# Side-chain preferences of a minibinder against a SocA-like Panacea domain

The starting design is a helical minibinder of 90 residues, and its target is an antitoxin SocA-like Panacea domain-containing protein from Euryarchaeota. Every structure and outcome here comes from computational prediction, with nothing measured in the lab.

Target sequence: MSEILKYNKLEKLKELIESMKGKTILTTKDLVLIILYAQNKPIYGRTLLFKEIFLLYMEVLKDYNDFEIQNPNFIPHHYGPYSFDIAEILNQLEWFGYIQRIGRKNSTSEKFELTDKGKNEIKETFEKLPDKLKKEIKRKRKGWDQLGTDGILRYVYQNYEKYKEKSKIKNKYKDIIWGCGRA

Starting design: MSRKEILEEILQKMLELGDAGADNEEIYMNLLQMLDEGGLLDSKEAASEYSMIVEEYIKNNPGLTQAQIDAARQASKQFKIFVQKEQELQ

Modelled complex:
């Protein structure tokens, strides 16, 4: 019996190895570095950063068959989708010198950017992405930055309803048309 | 052997594989075999710890070749994806 279980486990491992053959792996660390690398400027605010990574995963990367992408494990939370995995990775990236955080923690002046070490770390991974994907990531990052924190939260709540269930701020974005229709 | 000691042995093996020019499939096979022998295949905690061990080792050992660094980091990525796929099958 023990030998039969070991044989089935080995066969399962071989199948998993084969399924990943030829695929590029993008970890949660890679997602953070990619979004910061996509434009040569900081991301302004922790909430904006988290939501940009959320949308990168959900709308841009998730459907590409040539990648295995680590799930950031976003959950519904007080200010929209949140990932404890990303929070941990940000601390590690700052500790090892790949990113820097400027401004007062959790303030509106807080911004996040790659250091030179961080740019060097992700450059090869980013440049190996298909040209169409690289252009889409850059375009989306630019658009999300232009939306800002309020705009991106509005978009997320309107298009990803399950992430509203634990929100403390969902009513702020519920009736944007309210003023136009009832004023 | 402690979990940390097992993960450090995996790291040393990945440095050897990097020097040998191993491809990603060879790295993955060796990683999974050593994790299985150490009882760590299902451990999300071990995957996170391995990543930290790799980055601390790179920081403290400036003489590493890029091939060594790439292999150690590739194994870290493979470990994280394997744990995720195991959770999805359960």
């Amino acid at each position: 019996m023990s030998e039969i279980l070991k044989y089935n486990k080995l066969e399962k491992l071989k199948e998993l190895i084969e399924s990943m053959k030829g695929k590029t792996i993008l970890t949660t660390k890679d997602l953070v570095l990619i979004i910061l690398y996509a434009q040569n400027k900081p991301i302004y605010g922790r909430t904006l950063l988290f939501k940009e990574i959320f949308l990168l995963y959900m709308e841009v990367l998730k459907d590409y068959n040539d990648f295995e992408i680590q799930n950031p494990n976003f959950i519904p939370h007080h200010y929209g989708p949140y990932s404890f995995d990303i929070a941990e990775i940000l601390n590690q990236l700052e500790w090892f010198g790949y990113i820097q955080r400027i401004g007062r923690k959790n303030s509106t002046s807080e911004k996040f950017e790659l250091t030179d070490k961080g740019k060097n770390e992700i450059k090869e991974t980013f440049e190996k992405l298909p040209d169409k994907l690289k252009k889409e990531i850059k375009r989306k990052r630019k658009g999300w930055d232009q939306l800002g924190t309020d705009g991106i939260l509005r978009y997320v709540y309107q298009n990803y309803e399950k992430y509203k269930e634990k929100s403390k701020i969902k009513n702020k974005y519920k009736d944007i048309i309210w003023g136009c229709g009832r004023a | 052997m402690s979990r940390k000691e097992i993960l450090e042995e995996i790291l040393q093996k990945m440095l050897e594989l990097g020097d040998a020019g191993a491809d990603n499939e060879e790295i993955y096979m060796n990683l999974l075999q050593m994790l299985d022998e150490g009882g760590l295949l299902d451990s999300k905690e071990a995957a996170s710890e391995y990543s930290m061990i790799v980055e601390e080792y790179i920081k403290n050992n400036p003489g590493l070749t890029q091939a060594q660094i790439d292999a150690a980091r590739q194994a870290s990525k493979q470990f994280k994806i394997f744990v995720q796929k195991e959770q999805e099958l359960q």

Three binder helices meet the target. Helix 2 lies against the target's Leu13, Ile17 and Met20, and helix 3 covers Phe96 and reaches Lys29. Helix 4 runs from the target's Tyr98 and Glu121, past Ile25, to the loop spanning Glu68 to Asn71. Each candidate is built on the best design so far, called the parent.

## 1. E56I and F82Y

The binder's Glu56 rests on target Phe96, and its Phe82 on Leu13 and Leu16. Computed against the parent, this pair of replacements is flat for binding. Ile56 keeps Phe96 and Tyr82 keeps only Leu16. The parent stays.

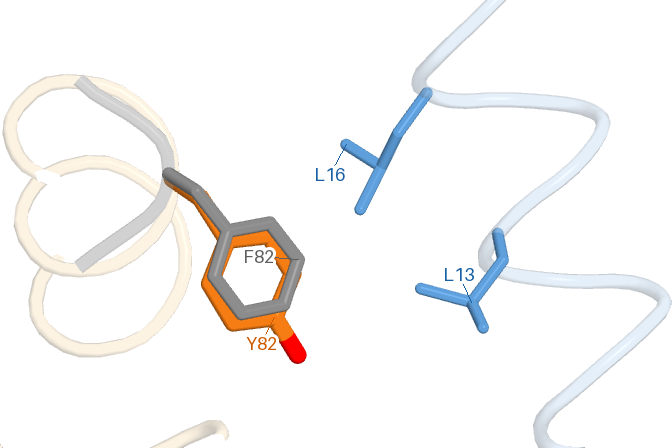
F82Y beside target Leu13 and Leu16, with the old side chain gray, the new one orange and target residues blue. In every panel, a dashed line is a polar contact in that particular model; the discussion ignores those that don't recur across predictions.

## 2. I81S

Ile81, on helix 4, sits among the target's Met20, Ile25, Glu68 and Gln70. The predicted consequence of I81S is greatly weakened binding. The binder no longer docks in a reliable position, probably because a small polar serine cannot fill the space or bury the greasy surface that isoleucine does.

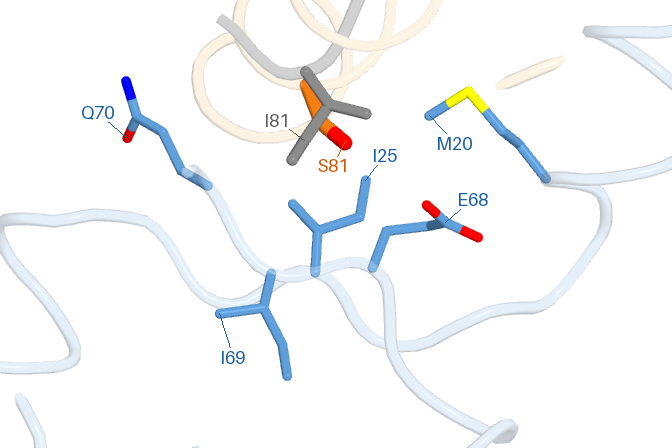
I81S among target Met20, Ile25, Glu68 and Gln70.

## 3. Q84S and E86W

The binder's Gln84 hydrogen-bonds to the target backbone at Ile69 and Asn71, while its Glu86 has no steady partner. Introducing both replacements is expected to lower binding. Trp86 reaches target Lys12, Leu13 and Leu16, but Ser84 keeps only the Asn71 bond. A looser hold on the loop may outweigh the added packing, though either change could be responsible.

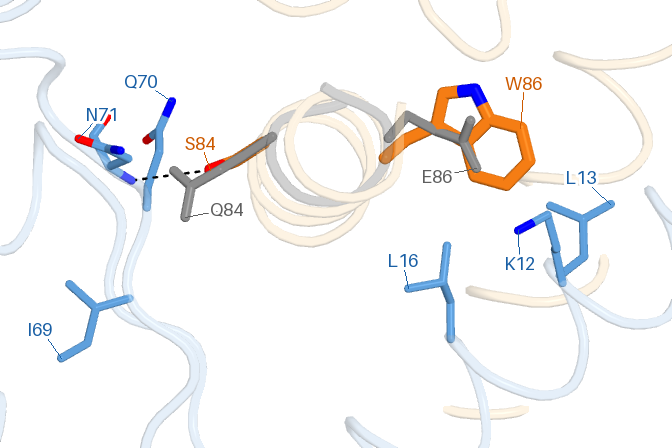
Q84S and E86W with target Lys12, Leu13, Leu16, Ile69 and Asn71.

## 4. Y28A, M29L, E56N and I81F

Tyr28 and Met29 of helix 2 share target Ile17, with Tyr28 also on Met20. Glu56 lies on target Phe96, and Ile81 by Met20 and Ile25. Modelled in complex, this variant appears to be a weaker binder. Ala28 gives up Met20 and Phe81 gives up Gln70, suggesting too little bulk at one site or an awkward shape at the other.

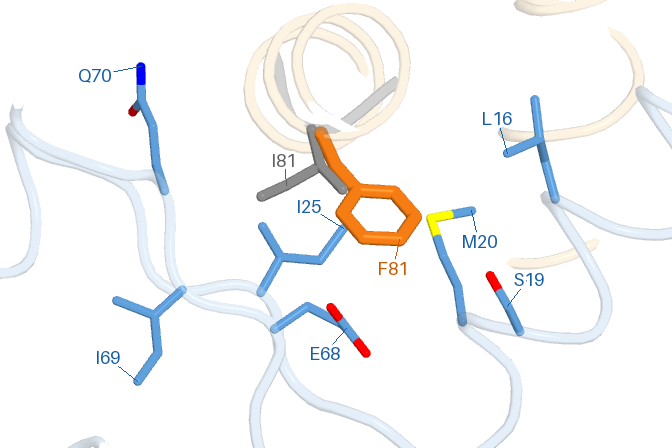
I81F among target Met20, Ile25, Glu68 and Gln70.

## 5. S48E, Q78R, K80R and F82S

The binder's Ser48 grazes target Glu88 and Gln92. On helix 4, Gln78 meets target Ile25, Lys80 meets Gln70, and Phe82 covers Leu13 and Leu16. Once all four are replaced, the predicted interaction weakens. Both arginines keep the old contacts, whereas Glu48 and Ser82 find no lasting partner. Losing the hydrophobic side chain at 82 is a plausible cause.

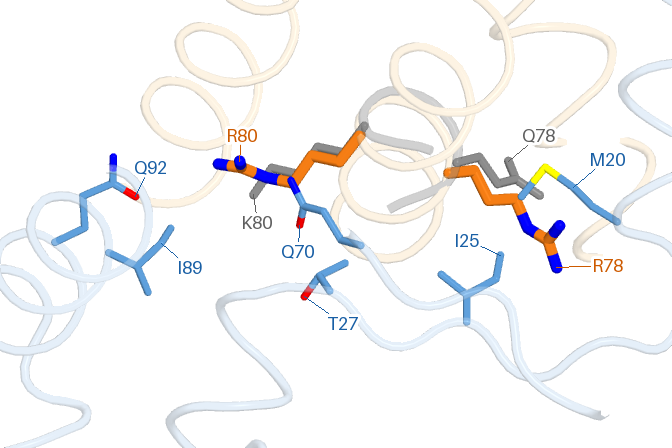
K80R and Q78R near target Met20, Ile25, Thr27 and Gln70.

## 6. Q78V and F82I

Gln78 again starts on target Ile25, and Phe82 on Leu13 and Leu16. Computed against the parent, the pair is positive for binding and becomes the new parent. Val78 holds Ile25, Ile82 holds Leu13, and helix 2 gains contacts with target Leu10 and Lys14. Compact aliphatic residues may let the helices settle better on this nonpolar surface, but neither replacement can be credited alone.

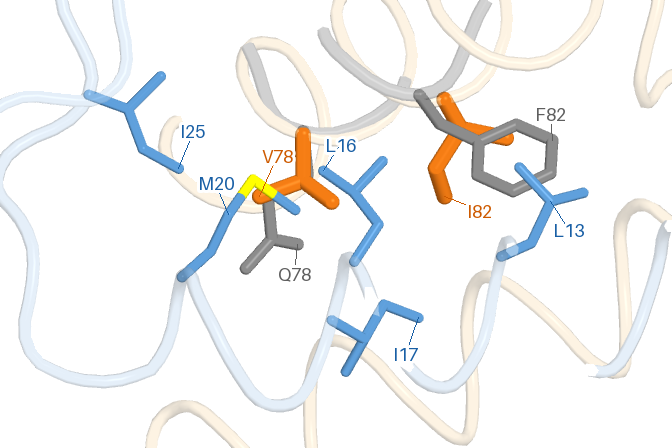
F82I and Q78V facing target Leu13, Leu16, Met20 and Ile25.

## 7. S51D

Ser51, on helix 3, makes no consistent contact with the target. The predicted consequence of S51D is strengthened binding, and it is carried forward. Asp51 forms a salt bridge with target Lys29, which already pairs with the binder's Glu55. A second carboxylate beside that positive charge likely explains the gain.

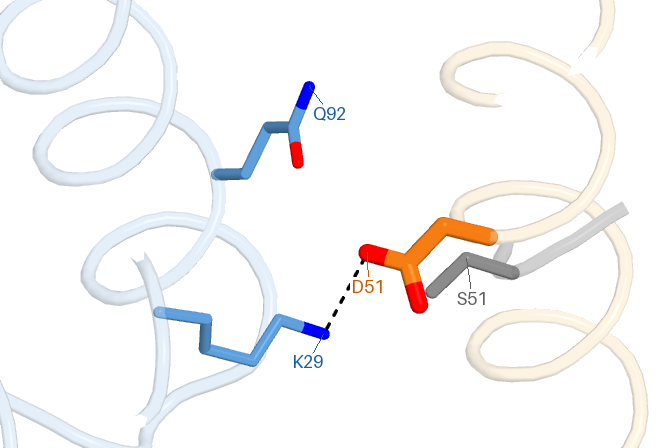
S51D near target Lys29 and Gln92.

## 8. R73M

Arg73, on helix 4, hydrogen-bonds to target Tyr98 and forms a salt bridge with Glu121. Introducing R73M is expected to lower binding. Methionine only brushes Glu121, and the bridge from Asp51 to target Lys29 also disappears. The site seems to need a positively charged hydrogen-bond donor.

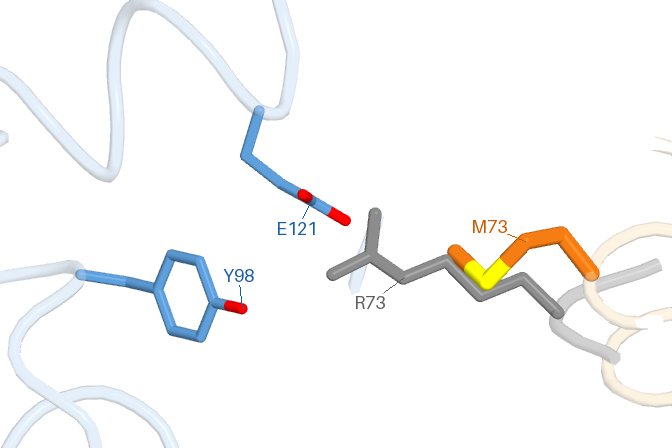
R73M beside target Tyr98 and Glu121.

## 9. K77S and I82F

The binder's Lys77 lies across target Ile25 and Thr27 and pairs with Asp30, while Ile82 now rests on target Ile17. Modelled in complex, this variant seems no different as a binder, so the parent stays. Ser77 loses the salt bridge and most of the packing, and Phe82 meets target Leu16 and Met20. The changes may offset each other, or the bridge may contribute little.

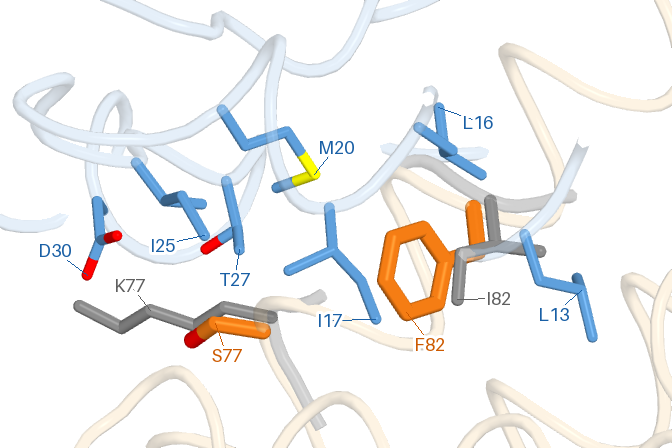
K77S and I82F with target Leu16, Met20, Ile25, Thr27 and Asp30.

## 10. K85Q

In the parent, Lys85 of helix 4 leans on target Leu16. Once K85Q is introduced, the predicted interaction persists essentially unaltered, and the parent is kept. Gln85 touches both Leu13 and Leu16, which suggests that the charge is dispensable here.

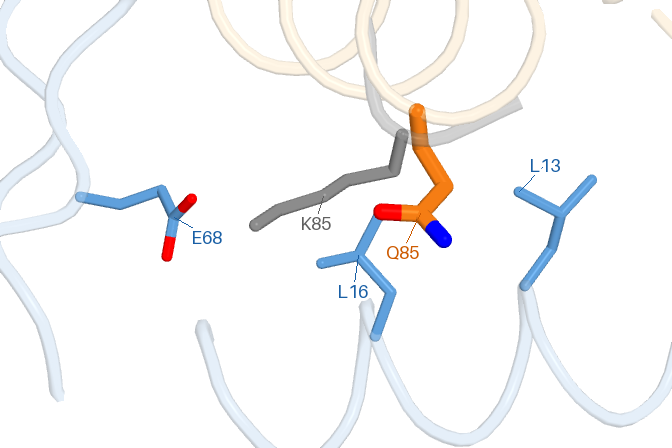
K85Q near target Leu13, Leu16 and Glu68.

## 11. L32V, I81K, I82Y and E86R

Leu32 of helix 2 contacts target Leu10, Leu13 and Lys14. On helix 4, Ile81 meets target Met20, Ile25 and Gln70, Ile82 meets Ile17, and Glu86 pairs with Lys9. Computed against the parent, the set is strongly negative for binding. No dependable docking emerges. Lys81 would put charge into a hydrophobic site and Arg86 could repel Lys9, though their separate costs are unknown.

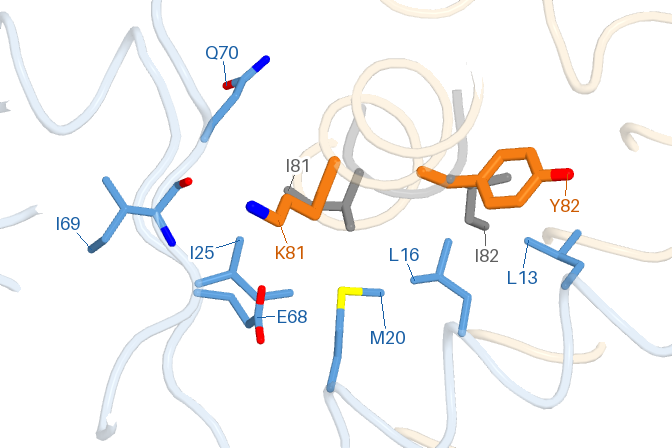
I81K and I82Y with target Leu13, Leu16, Met20, Ile25 and Gln70.

## 12. K59Q, R73K, V78A and K80F

The binder's Lys59 skims target Phe96, and its Arg73 engages Tyr98 and Glu121. Val78 now touches target Met20, while Lys80 lies on Thr27 and Gln70, close to target Lys29. The predicted consequence is strengthened binding, and all four replacements are carried forward.

Lys73 preserves both polar interactions, and Gln59 and Ala78 make only glancing contact. Phe80 keeps Gln70 while removing a positive charge near Lys29. That relief of repulsion is a reasonable explanation, although no candidate isolates it.

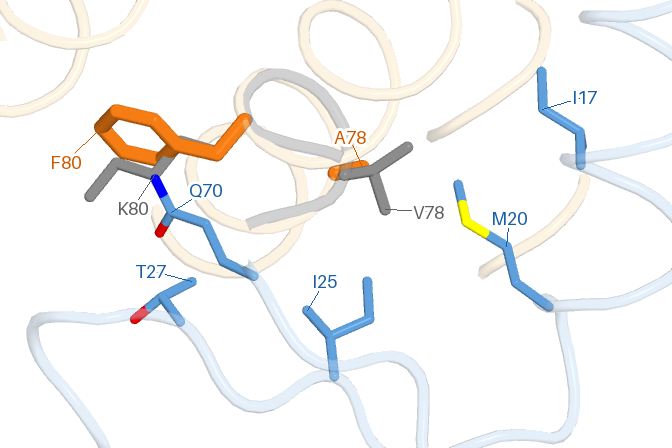
K80F and V78A near target Met20, Ile25, Thr27 and Gln70.

## 13. K77M and Q84L

Lys77 pairs with target Asp30, and Gln84 bonds to the target backbone at Ile69 and Asn71. Introducing both replacements is expected to lower binding sharply. The binder docks differently, with Met77 on target Ile17 and Leu84 on Gln70. Neither side chain can make the old polar interactions, which together may hold helix 4 in register.

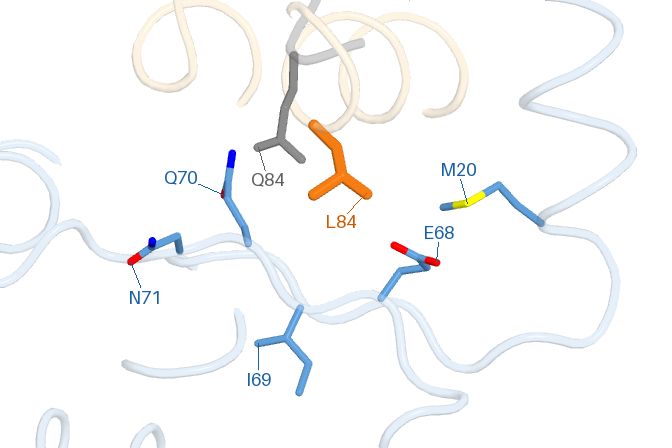
Q84L beside target Ile69, Gln70 and Asn71.

## 14. E25H

Glu25, on helix 2, pairs with target Lys21 but also sits near the like-charged Glu18. Modelled in complex, the E25H variant appears to bind about as well as the parent, which stays. His25 hydrogen-bonds to Glu18 and loses the Lys21 bridge, apparently an even trade.

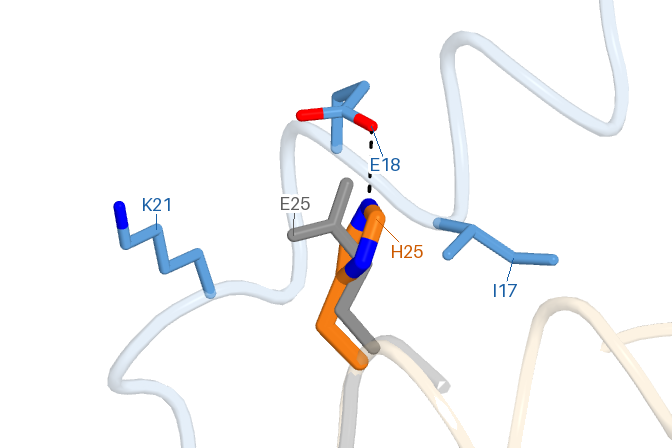
E25H near target Ile17, Glu18 and Lys21.

## 15. E25K

This replacement reverses the charge of the same glutamate between target Glu18 and Lys21. Once it is introduced, the predicted interaction holds steady, and the parent is again kept. Lys25 pairs with Glu18 but sits close to Lys21, so either charge seems to bring one attraction and one repulsion.

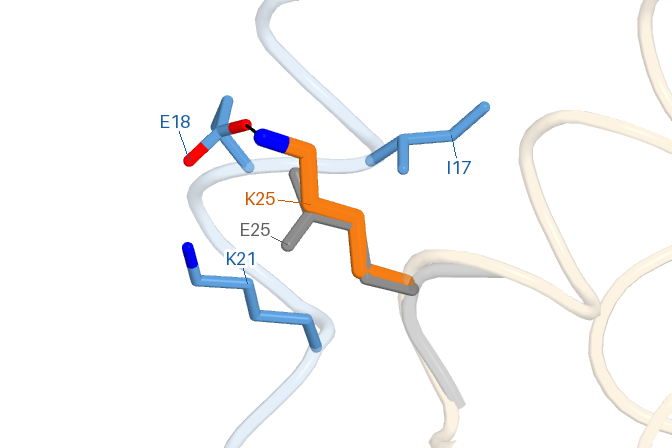
E25K near target Ile17, Glu18 and Lys21.

## 16. D51N, K73S, K77I and I81P

The binder's Asp51, Lys73 and Lys77 pair with target Lys29, Glu121 and Asp30, respectively, and Ile81 fills the site around Met20 and Ile25. Computed against the parent, this set is strongly negative for binding. All three salt bridges vanish, and Pro81 touches only Met20. Proline may also distort helix 4, so several causes are likely.

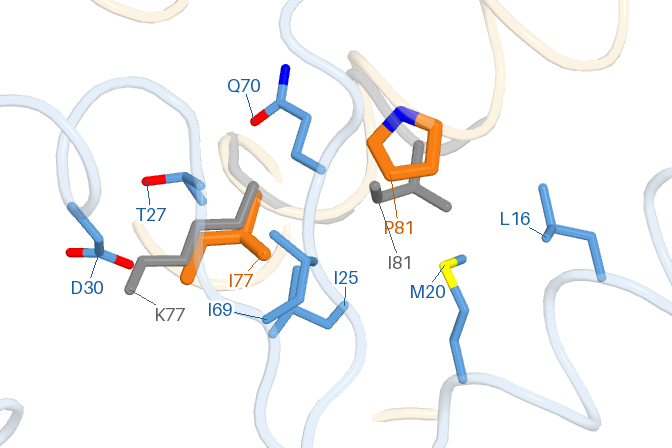
I81P and K77I with target Met20, Ile25, Thr27 and Asp30.

## 17. L32V and K77R

Leu32 rests on target Leu13, Lys14 and Ile17, and Lys77 spans target Ile25, Thr27 and Asp30. The predicted consequence is preserved binding, with no change of parent. Val32 exchanges Lys14 for Leu16, and Arg77 repeats the lysine's contacts, presumably because both replacements conserve the chemistry.

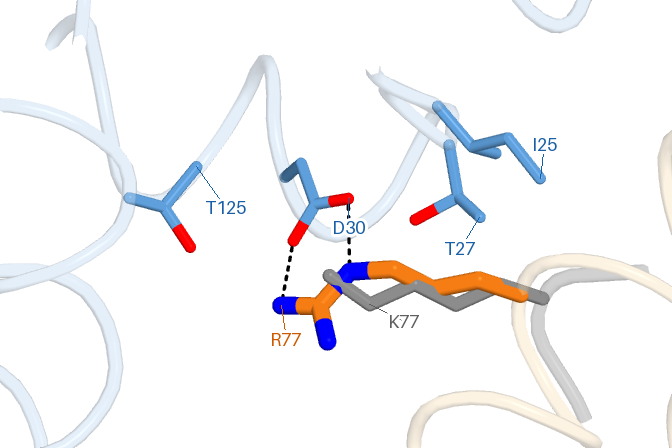
K77R beside target Ile25, Thr27 and Asp30.

## The final design and what the target wants

The best design is candidate 12, which is predicted to bind far better than the start and has a confidently modelled interface. It carries S51D, K59Q, R73K, Q78A, K80F and F82I.

Final design: MSRKEILEEILQKMLELGDAGADNEEIYMNLLQMLDEGGLLDSKEAASEYDMIVEEYIQNNPGLTQAQIDAAKQASKAFFIIVQKEQELQ

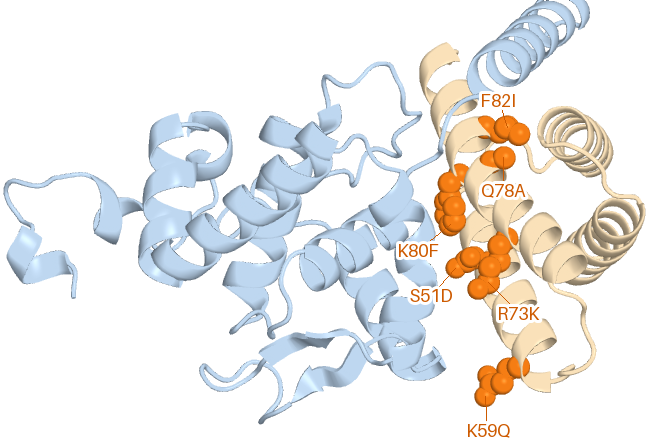
The final complex, with the target pale blue, the binder pale orange and side chains that differ from the start as orange spheres.

The predictions favor a hydrophobic center, with binder Ile81 against target Met20 and Ile25. Binder Tyr28, Met29 and Leu32 cover the neighboring surface around target Ile17, and position 82 appears to suit a sizable hydrophobic residue, aliphatic or aromatic.

Around that center, they favor acids at binder positions 51 and 55 facing target Lys29, and probably an uncharged residue at 80. They also favor lysine or arginine at 73 for target Tyr98 and Glu121, and glutamine at 84 for the target's loop backbone. A basic residue at 77 complements target Asp30, although serine is tolerated alongside I82F. Positions 25 and 85 accept the changes in charge tried there.

The clearest things to avoid, by these predictions, are a small polar residue at 81 and loss of the basic side chain at 73. Lysine, proline or phenylalanine at 81, serine at 82 or 84, and nonpolar residues at both 77 and 84 also look unfavorable, though that evidence comes only from combined replacements.